# A minibinder against the Cas2 endoribonuclease

The target is bacterial Cas2, a CRISPR-associated endoribonuclease whose family works with Cas1 to acquire new spacers.

Target sequence: MIVLITYDITEPKRLTALHHFLKEFGLNTQKSVFECDIDEAGIRKIRTYCRDHLDIATDSVRIYKICSRCINKVILSGLGLKVTQLEYRII

The 90-residue starting binder: PSPLDRRIRVLINAMGKAAMEAEPGSPEMRRRLAAILRAAARFARRSRRKGADPEEIAYFERMTSGFAELVLAGFPEVIQIRPPPKIRLN

Predicted complex (target, then binder):
């Protein structure tokens, strides 16, 4: 499934570590919004990493799951794929 | 990170907040998304005048408008990774 990940990490060392972790999922570090194609196991790994390594009081991470039937229609900017948006409006 | 790259994060998070706080398609959601998209359009115009990379501007415009359409359709499921505020480990 396609997800968008945004993060707001206050300490530079924790931010660097998060970027290194996300490279396992294909992060090519030039963007403030990370797009990836992962499964539920990958999402659990990210949630576990965030709970174990981030400062709960100051850091935040959001994952925006895009519906599976829309996956062929979504623009995947980090992966170079392109999707038309007109079909989403029919729904 | 470029100014356009930082702005994408801010606008995506504003739209994600609208998705968590307002009903899909409600008048409130439409008002919030319209305000965000007007801000995105103003920023793109300013970036063009300053000579920003046209490919970065195109990406910015696709991401902001595309994500707004997904939020209006109710398609992004939002997972907020925020711990319960009453459990703190020092």
């Amino acid at each position: 499934m396609i997800v968008l990940i945004t993060y707001d990490i206050t300490e530079p060392k924790r931010l660097t570590a998060l970027h290194h972790f996300l490279k396992e999922f294909g992060l090519n570090t030039q963007k403030s919004v990370f797009e990836c194609d992962i499964d539920e196991a990958g999402i659990r790994k990210i949630r576990t990493y965030c709970r174990d390594h981030l400062d709960i009081a100051t850091d935040s991470v959001r994952i925006y799951k895009i519906c599976s039937r829309c996956i062929n229609k979504v623009i995947l900017s980090g992966l170079g794929l392109k999707v038309t948006q007109l079909e989403y409006r029919i729904i | 990170p470029s100014p356009l790259d930082r702005r994408i994060r801010v606008l995506i998070n504003a739209m994600g907040k609208a998705a968590m706080e307002a009903e899909p398609g409600s008048p409130e959601m439409r008002r919030r998304l319209a305000a965000i998209l007007r801000a995105a359009a103003r920023f793109a115009r300013r970036s063009r005048r300053k000579g920003a990379d046209p490919e970065e501007i195109a990406y910015f415009e696709r991401m902001t408008s595309g994500f707004a359409e997904l939020v209006l359709a109710g398609f992004p499921e939002v997972i907020q990774i925020r711990p319960p505020p009453k459990i703190r480990l020092n």

The site is built largely from β-strands and their adjoining loops. Binder helices 1 and 3 cover a surface that includes Cas2 Leu4, Thr6, Val33 and Tyr64, while a short binder strand pairs with the backbone of Cas2 Val61, Ile63 and Lys65.

Every structure and binding effect described here is computed rather than measured. Each design is made from, and compared with, the best so far, called the incumbent. Target residues are labelled Cas2; all others belong to the binder.

## 1. Ile79→Val

Ile79, in the binder strand, pairs with the backbone of Cas2 Ile63 and rests against Cas2 Lys65. Per the model, binding after this mutation moves neither up nor down, and the starting design stays. Valine keeps both interactions and also packs against Cas2 Ile63. A shorter β-branched side chain apparently serves the strand equally well.

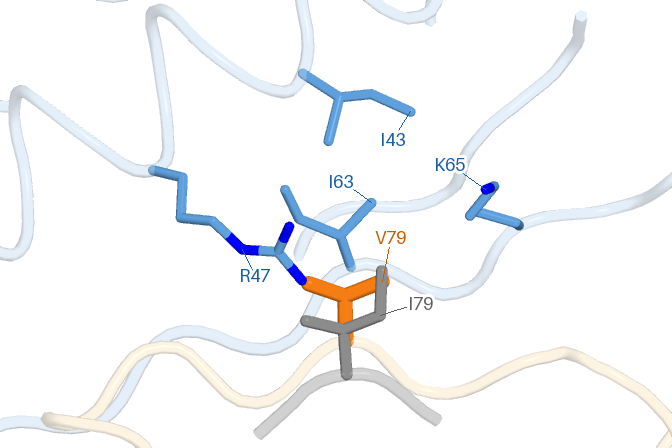
Ile79→Val beside Cas2 Ile63 and Lys65, with the old side chain gray, the new one orange and target residues blue. These views use one predicted model apiece and draw its polar contacts as dashes; the description keeps to bonds found in a majority of the models.

## 2. Pro76→Val

Pro76 begins the strand and only grazes Cas2 Tyr64 and Lys65. What the mutation does is boost predicted binding greatly, and this design becomes the incumbent. Val76 packs against Cas2 Tyr64, neighboring Phe75 gains a backbone hydrogen bond to Cas2 Cys67, and Met63 reaches Cas2 Gly78. Proline restricts the backbone, whereas valine favors extended conformations, so the exchange probably lets the strand pairing run further.

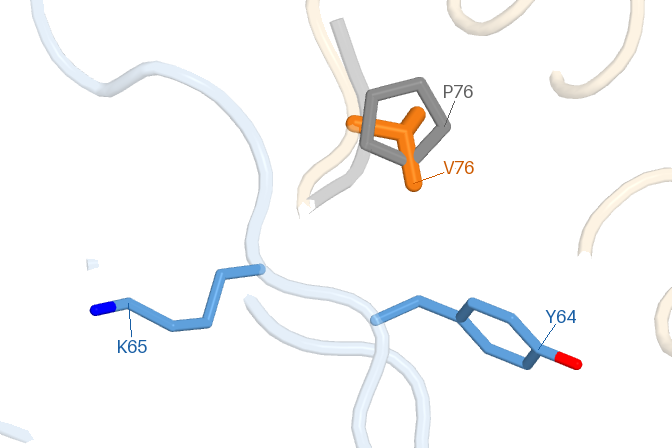
Pro76→Val beside Cas2 Tyr64 and Lys65.

## 3. Phe75→Leu

Phe75, in the loop before the strand, lies against Cas2 Cys70 and bonds to the backbone of Cas2 Cys67. It seems that leucine here is inconsequential for predicted binding, and the incumbent stays. Leu75 retains the backbone bond and shifts its packing to Cas2 Cys67 and Ile71, suggesting that the aromatic ring is dispensable.

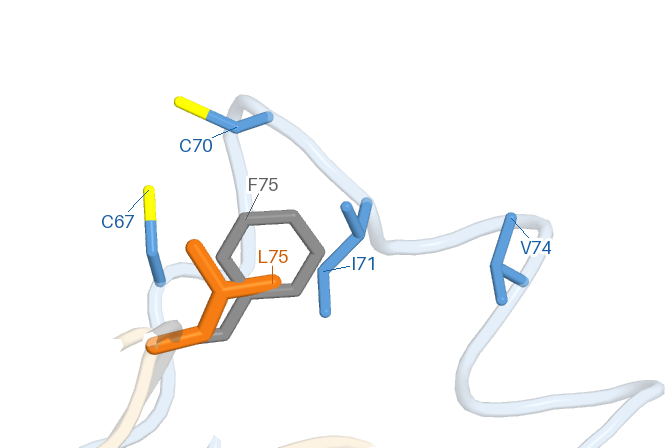
Phe75→Leu among Cas2 Cys67, Cys70, Ile71 and Val74.

## 4. Arg6→Tyr/Asn13→Ile/Phe75→Val

In helix 1, Arg6 brushes Cas2 Ser32, and Asn13 hydrogen-bonds to Cas2 Thr6, Tyr64 and Arg62. Phe75 meets Cas2 Cys67 and Cys70. Modelled binding neither rises nor falls, so none of the mutations is kept.

Tyr6 remains peripheral. Ile13 gives up the hydrogen bonds and leans on Cas2 Arg62, while Val75 keeps its backbone bond and contacts Cas2 Cys70 and Ile71. New nonpolar contact may offset the polar losses.

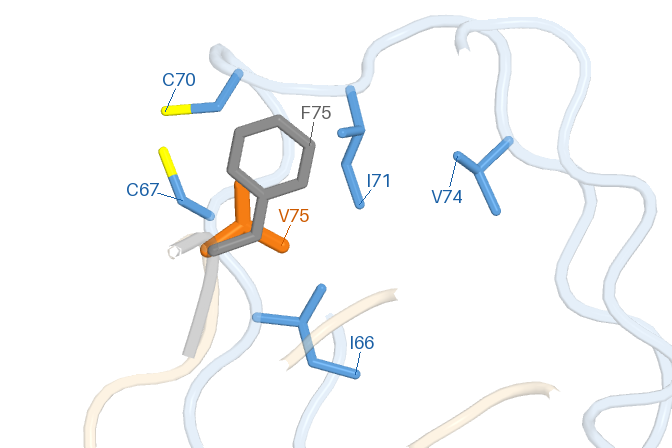
Phe75→Val with Cas2 Cys67, Cys70 and Ile71.

## 5. Gly16→Trp/Met63→Thr

Gly16, in helix 1, sits just within reach of Cas2 Arg62 and Tyr64; Met63, in helix 3, contacts Cas2 Glu35 and Gly78. What the pair does is sharply reduce predicted binding, and the incumbent stands. The binder can no longer be placed reliably, so contacts offer no explanation. Tryptophan may not fit where glycine sits, but its effect cannot be separated from that of threonine.

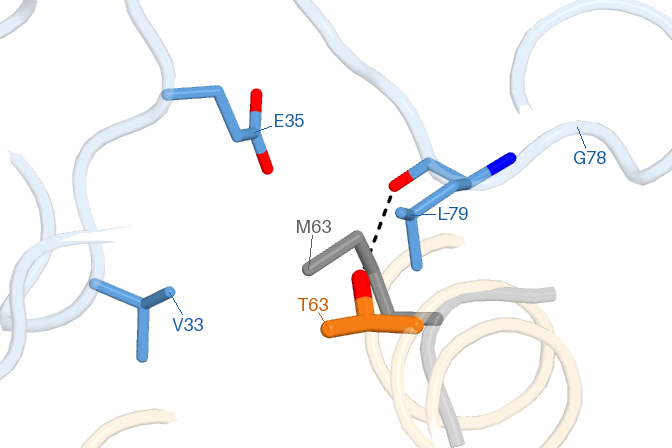
Met63→Thr with Cas2 Val33, Glu35, Gly78 and Leu79.

## 6. Ile81→Leu/Pro85→Ala

Strand residue Ile81 nestles among Cas2 Arg47, Cys50, Val61 and Ile63, while Pro85, in the following loop, has no steady partner. These mutations appear inconsequential for computed binding and are not retained. Leu81 keeps the same neighbors and the backbone bond to Cas2 Val61; Ala85 skims Cas2 Ile56, and Pro83 loses some packing. The pocket seems to accept either aliphatic shape.

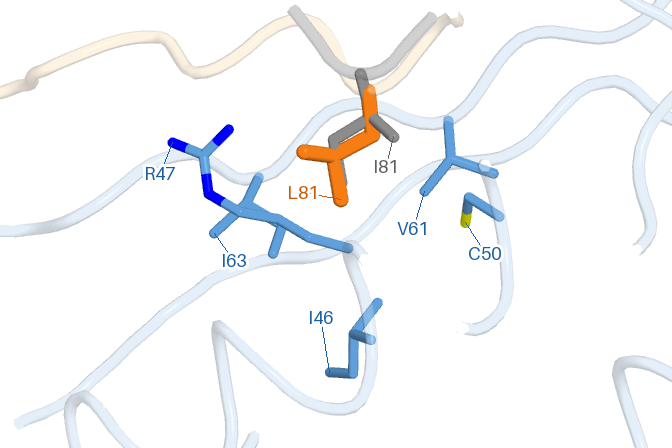
Ile81→Leu among Cas2 Arg47, Cys50, Val61 and Ile63.

## 7. Ile8→Leu/Lys17→Gln

Both positions lie in helix 1, where Ile8 rests on Cas2 Val33 and Lys17 scarcely reaches Cas2 Arg62. Per the model, binding moves upward, and both mutations enter the incumbent.

Leu8 still covers Cas2 Val33, and Gln17 hydrogen-bonds to Cas2 Arg62, although some contacts lapse elsewhere. Replacing a positive charge near an arginine with a neutral acceptor is a plausible source of the gain, but leucine's preference for helices could also contribute.

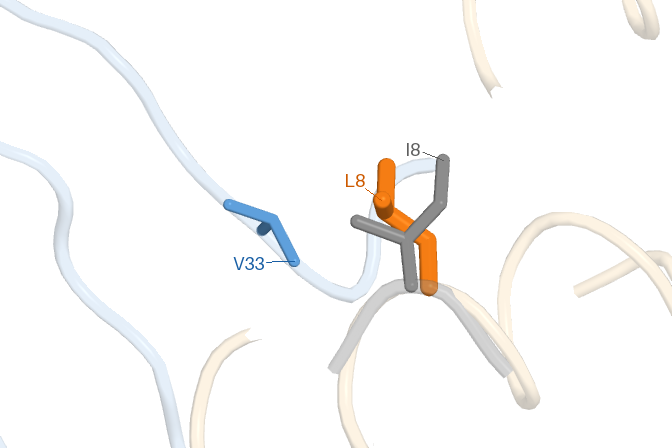
Ile8→Leu beside Cas2 Val33.

## 8. Met20→Gln/Val78→Leu

Met20, in helix 1, lightly touches Cas2 Arg62, and strand residue Val78 packs against Cas2 Tyr64. The effect of the pair is to reduce predicted binding, so neither is kept. Gln20 finds no lasting partner. Leu78 adds contact with Cas2 Arg62, but Gln17 loses its bond to that arginine and Glu77 its salt bridge to Cas2 Lys65. The longer leucine may disturb these polar interactions, though it is not tested alone.

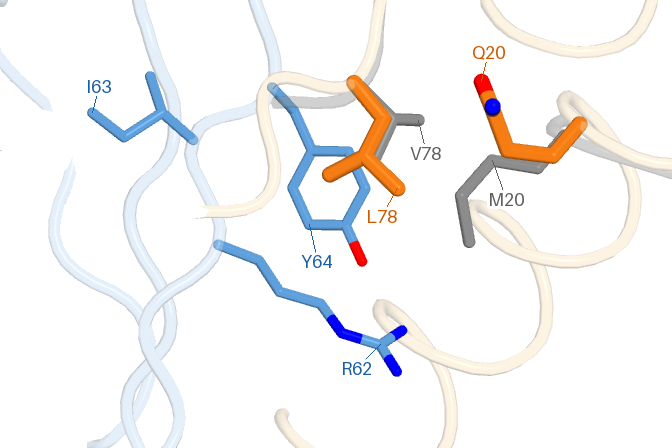
Met20→Gln/Val78→Leu with Cas2 Arg62, Ile63 and Tyr64.

## 9. Phe67→Tyr

Phe67 projects from helix 3 onto Cas2 Leu4 and Tyr64. It seems that tyrosine, placed in the incumbent, is highly unfavorable to predicted binding, and phenylalanine stays. Tyr67 keeps the packing, reaches Cas2 Ile66 and hydrogen-bonds to the backbone of Cas2 Tyr64, so the contacts alone do not explain the loss. Burying a hydroxyl in nonpolar surroundings may cost more than the new bond repays.

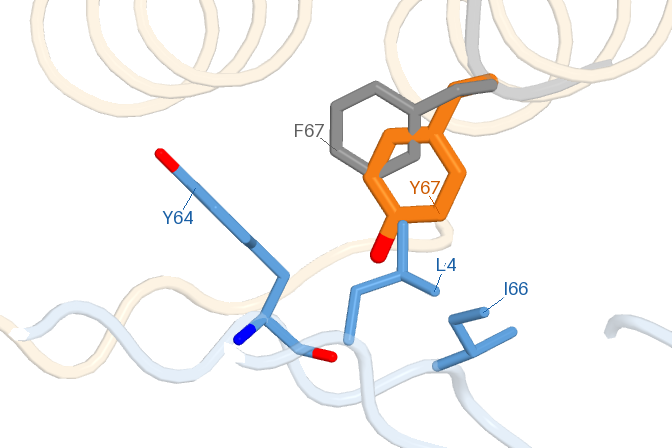
Phe67→Tyr with Cas2 Leu4, Tyr64 and Ile66.

## 10. Met63→Phe

In the incumbent, Met63 lies against Cas2 Leu4 and Leu79. Computed binding moves downward after the mutation, and methionine is retained. Phe63 still meets Cas2 Leu4 but exchanges Cas2 Leu79 for Cas2 Val33 and Glu35. A rigid ring beside a carboxylate may suit this space less well than a pliable aliphatic chain.

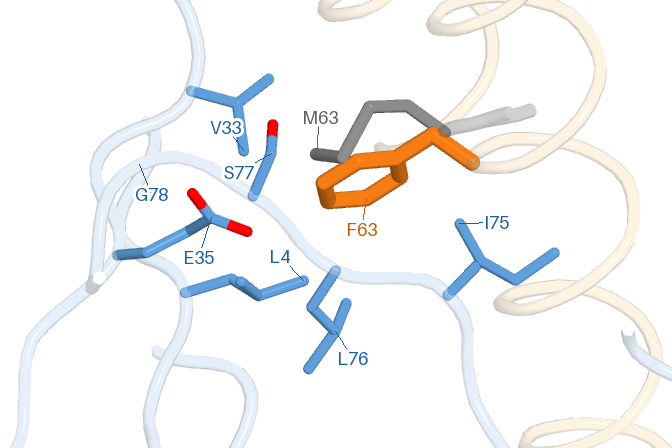
Met63→Phe with Cas2 Leu4, Val33 and Glu35.

## 11. Glu69→Val

Glu69, in helix 3, makes only glancing contact with Cas2 Arg89. What valine does, basically, is leave predicted binding as it was, and the incumbent is unchanged. Val69 has no consistent target contact. Any attraction between the original charges is probably too peripheral to matter.

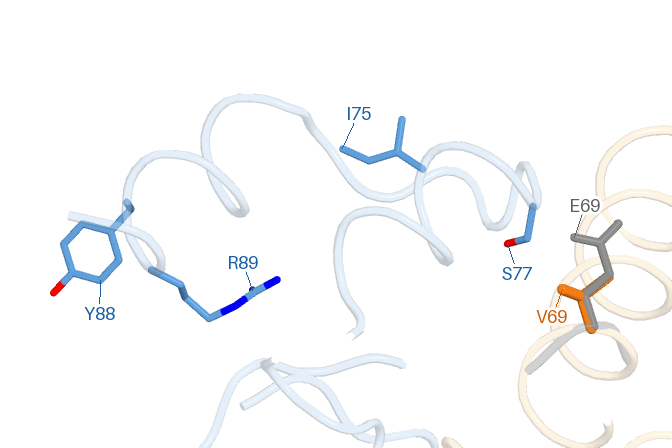
Glu69→Val with Cas2 Ile75, Ser77, Tyr88 and Arg89.

## 12. Arg9→Tyr/Met63→Lys/Ile79→Phe

Arg9, in helix 1, forms a salt bridge with Cas2 Asp8 and lies along Cas2 Thr6 and Ser32. Met63 contacts Cas2 Leu4 and Leu79, while Ile79 contacts Cas2 Arg47 and Lys65. The combination appears unfavorable to modelled binding and is set aside.

Tyr9 packs broadly but forfeits the salt bridge. Lys63 trades nonpolar packing for an ion pair with Cas2 Glu35, and Phe79 loses Cas2 Arg47. Any of these changes could account for the decline.

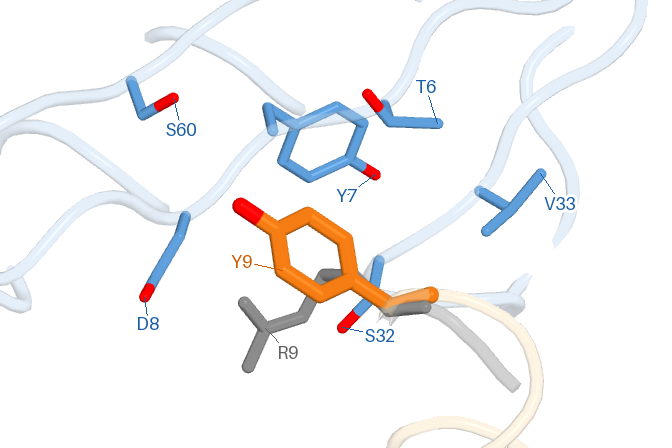
Arg9→Tyr with Cas2 Thr6, Tyr7, Asp8 and Ser32.

## 13. Asp5→Ala/Glu77→Tyr

Asp5, early in helix 1, touches Cas2 Lys31 and hydrogen-bonds to Cas2 Ser32. Glu77 engages Cas2 Lys65 through both strand pairing and a salt bridge. Per the model, binding falls steeply, and the incumbent holds.

Ala5 makes only a backbone bond to Cas2 Ser32. Tyr77 stays paired with Cas2 Lys65 but cannot complement its charge. Removing carboxylates near target lysines is a likely cause, although the share of each mutation is unknown.

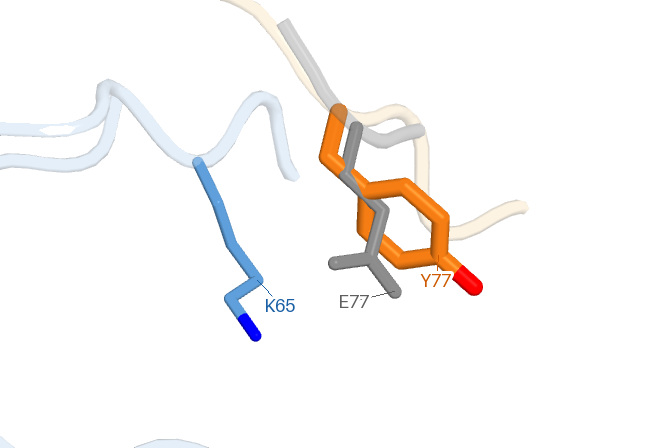
Glu77→Tyr beside Cas2 Lys65.

## 14. Val78→Pro

Val78 sits mid-strand against Cas2 Tyr64. What proline does here is weaken predicted binding, so valine stays. Pro78 preserves that contact, but Gln80 and Asn13 lose hydrogen bonds to Cas2 Arg62, and Ile81 no longer pairs with the backbone of Cas2 Val61. The constrained ring probably distorts the strand beyond the mutated position.

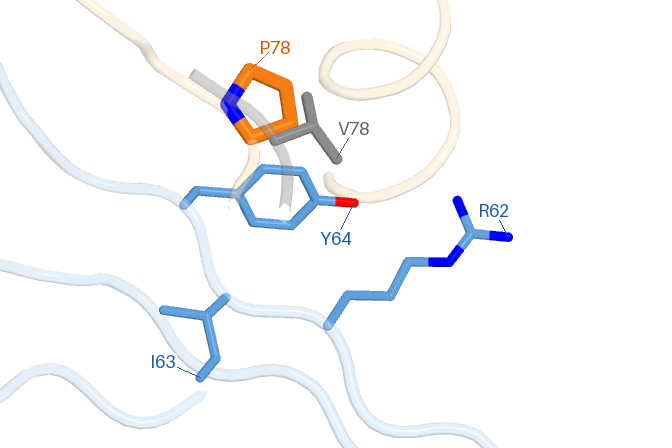
Val78→Pro with Cas2 Arg62, Ile63 and Tyr64.

## 15. Arg9→Asn/Ile79→Val

Arg9 pairs its charge with Cas2 Asp8, and Ile79 leans on Cas2 Arg47 and Lys65. The mutations seem to make little difference to computed binding and are not carried forward. Asn9 hydrogen-bonds to Cas2 Ser32 and the backbone of Cas2 Tyr7, perhaps compensating for the missing salt bridge. Val79 maintains the strand pairing, as in design 1.

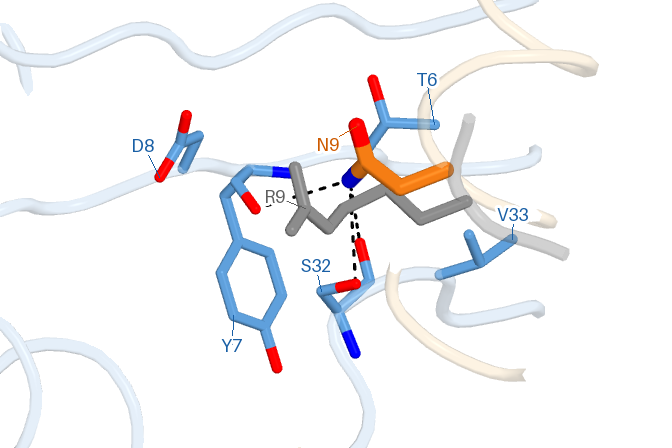
Arg9→Asn with Cas2 Tyr7, Asp8, Ser32 and Val33.

## 16. Gly16→Tyr/Met63→Ser/Ile79→Val

Gly16 lies close to Cas2 Arg62 and Tyr64; Met63 meets Cas2 Leu4 and Leu79; Ile79 meets Cas2 Arg47 and Lys65. Predicted binding drops far below that of the incumbent, which remains. No dependable bound arrangement emerges. Since Val79 is tolerated in other designs, suspicion falls on crowding at position 16, lost nonpolar packing at position 63, or both.

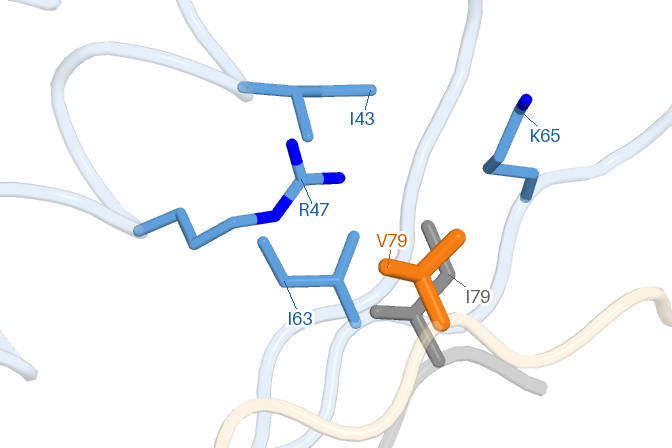
Ile79→Val with Cas2 Ile43, Arg47, Ile63 and Lys65.

## 17. Arg62→Ala/Met63→Leu

The binder's own Arg62, in helix 3, grazes Cas2 Gly78, while Met63 packs against Cas2 Leu4 and Leu79. The pair leaves modelled binding essentially as it was and is not adopted. Ala62 remains marginal, and Leu63 only brushes Cas2 Leu4, Val33 and Leu79. Looser contact appears tolerable when position 63 stays aliphatic and similar in size.

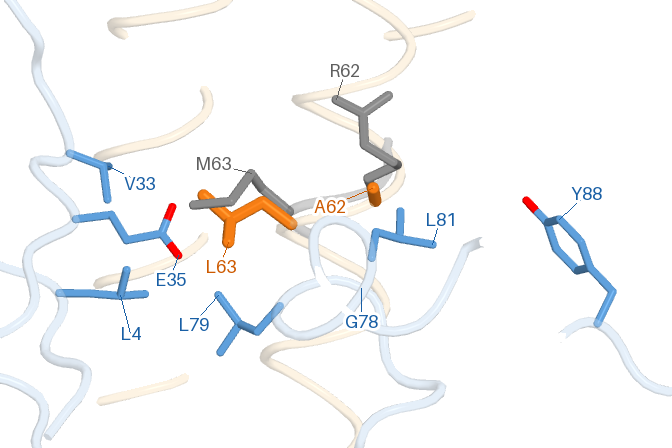
Arg62→Ala/Met63→Leu with Cas2 Leu4, Val33, Gly78 and Leu79.

## 18. Pro1→Asn/Asn13→Ser/Ile79→Tyr

Terminal Pro1 skims Cas2 Gln30 and Ser32; Asn13 bonds to Cas2 Thr6, Tyr64 and Arg62; Ile79 rests on Cas2 Arg47 and Lys65. Together the mutations seem strongly unfavorable to predicted binding, and none is kept.

Asn1 stays peripheral. Ser13 bonds only to Cas2 Arg62, and Tyr79 packs against Cas2 Ile63 and Lys65 while Glu77 loses its salt bridge. Design 4 sheds the Asn13 bonds without net penalty, so the disturbance around Cas2 Lys65 may matter, but no mutation is isolated.

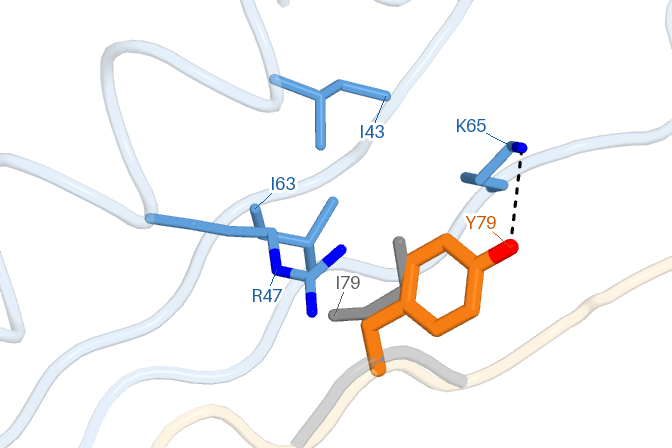
Ile79→Tyr with Cas2 Ile43, Arg47, Ile63 and Lys65.

## 19. Arg9→Lys/Ser65→Thr/Arg82→Gly

Arg9 bridges to Cas2 Asp8, and Ser65, in helix 3, has no regular target partner. Arg82, just past the strand, hydrogen-bonds to the backbone of Cas2 Ile56 and Asp59. Per the model, binding moves upward, and this design becomes the incumbent.

Lys9 keeps the salt bridge and adds a bond to the backbone of Cas2 Tyr7. Thr65 stays unengaged. Gly82 surrenders the arginine's bonds, and the Asp5 side chain releases Cas2 Ser32, but Gln80 gains a bond to Cas2 Ser60 and Val78 reaches Cas2 Arg62. A better fit of lysine, or a more flexible and less positive strand exit, could explain the gain; their contributions are not separated.

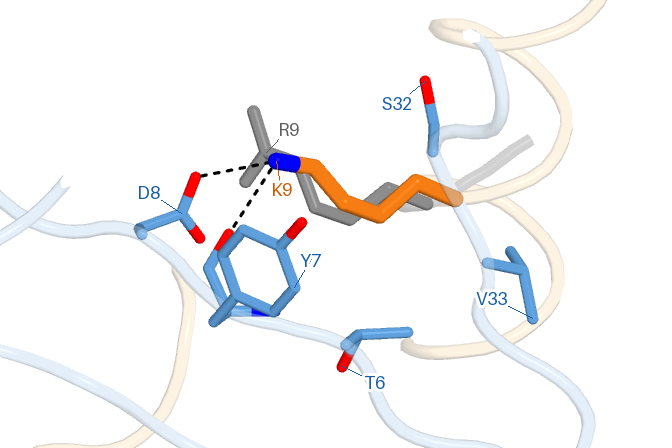
Arg9→Lys with Cas2 Thr6, Tyr7, Asp8 and Ser32.

## The resulting binder

Design 19 ranks highest, carrying Ile8→Leu/Arg9→Lys/Lys17→Gln/Ser65→Thr/Pro76→Val/Arg82→Gly. Its predicted binding is far better than that of the start, and its interface is modelled with confidence.

Final sequence: PSPLDRRLKVLINAMGQAAMEAEPGSPEMRRRLAAILRAAARFARRSRRKGADPEEIAYFERMTTGFAELVLAGFVEVIQIGPPPKIRLN

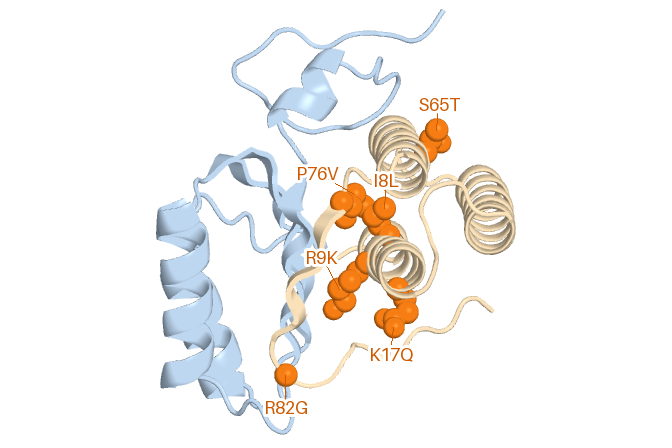
The whole final complex, with Cas2 pale blue, the binder pale orange and side chains that differ from the start as orange spheres.

## What Cas2 wants from a binder

The predictions favor an unbroken run of backbone pairing from binder position 75 to 81, alongside Cas2 Val61 to Cys67. Valine suits positions 76 and 78, both against Cas2 Tyr64, and outranks proline at each. Glu77 complements Cas2 Lys65, and every design that loses this salt bridge fares worse, though each carries several mutations. Positions 75, 79 and 81 tolerate modest aliphatic substitutions.

On helix 1, the favored pattern is nonpolar residues at 8 and 12 over Cas2 Val33, lysine or another polar hydrogen-bond donor such as arginine or asparagine at 9, and neutral amides at 13 and 17 near Cas2 Arg62. Helix 3 does best with phenylalanine at 67 and methionine or leucine at 63, near Cas2 Leu4.

The predictions argue directly against proline at 76 or 78, tyrosine at 67 and phenylalanine at 63. On the less certain evidence of combined mutations, they also disfavor bulky residues at 16, polar residues at 63, leucine at 78 and aromatic rings at 79.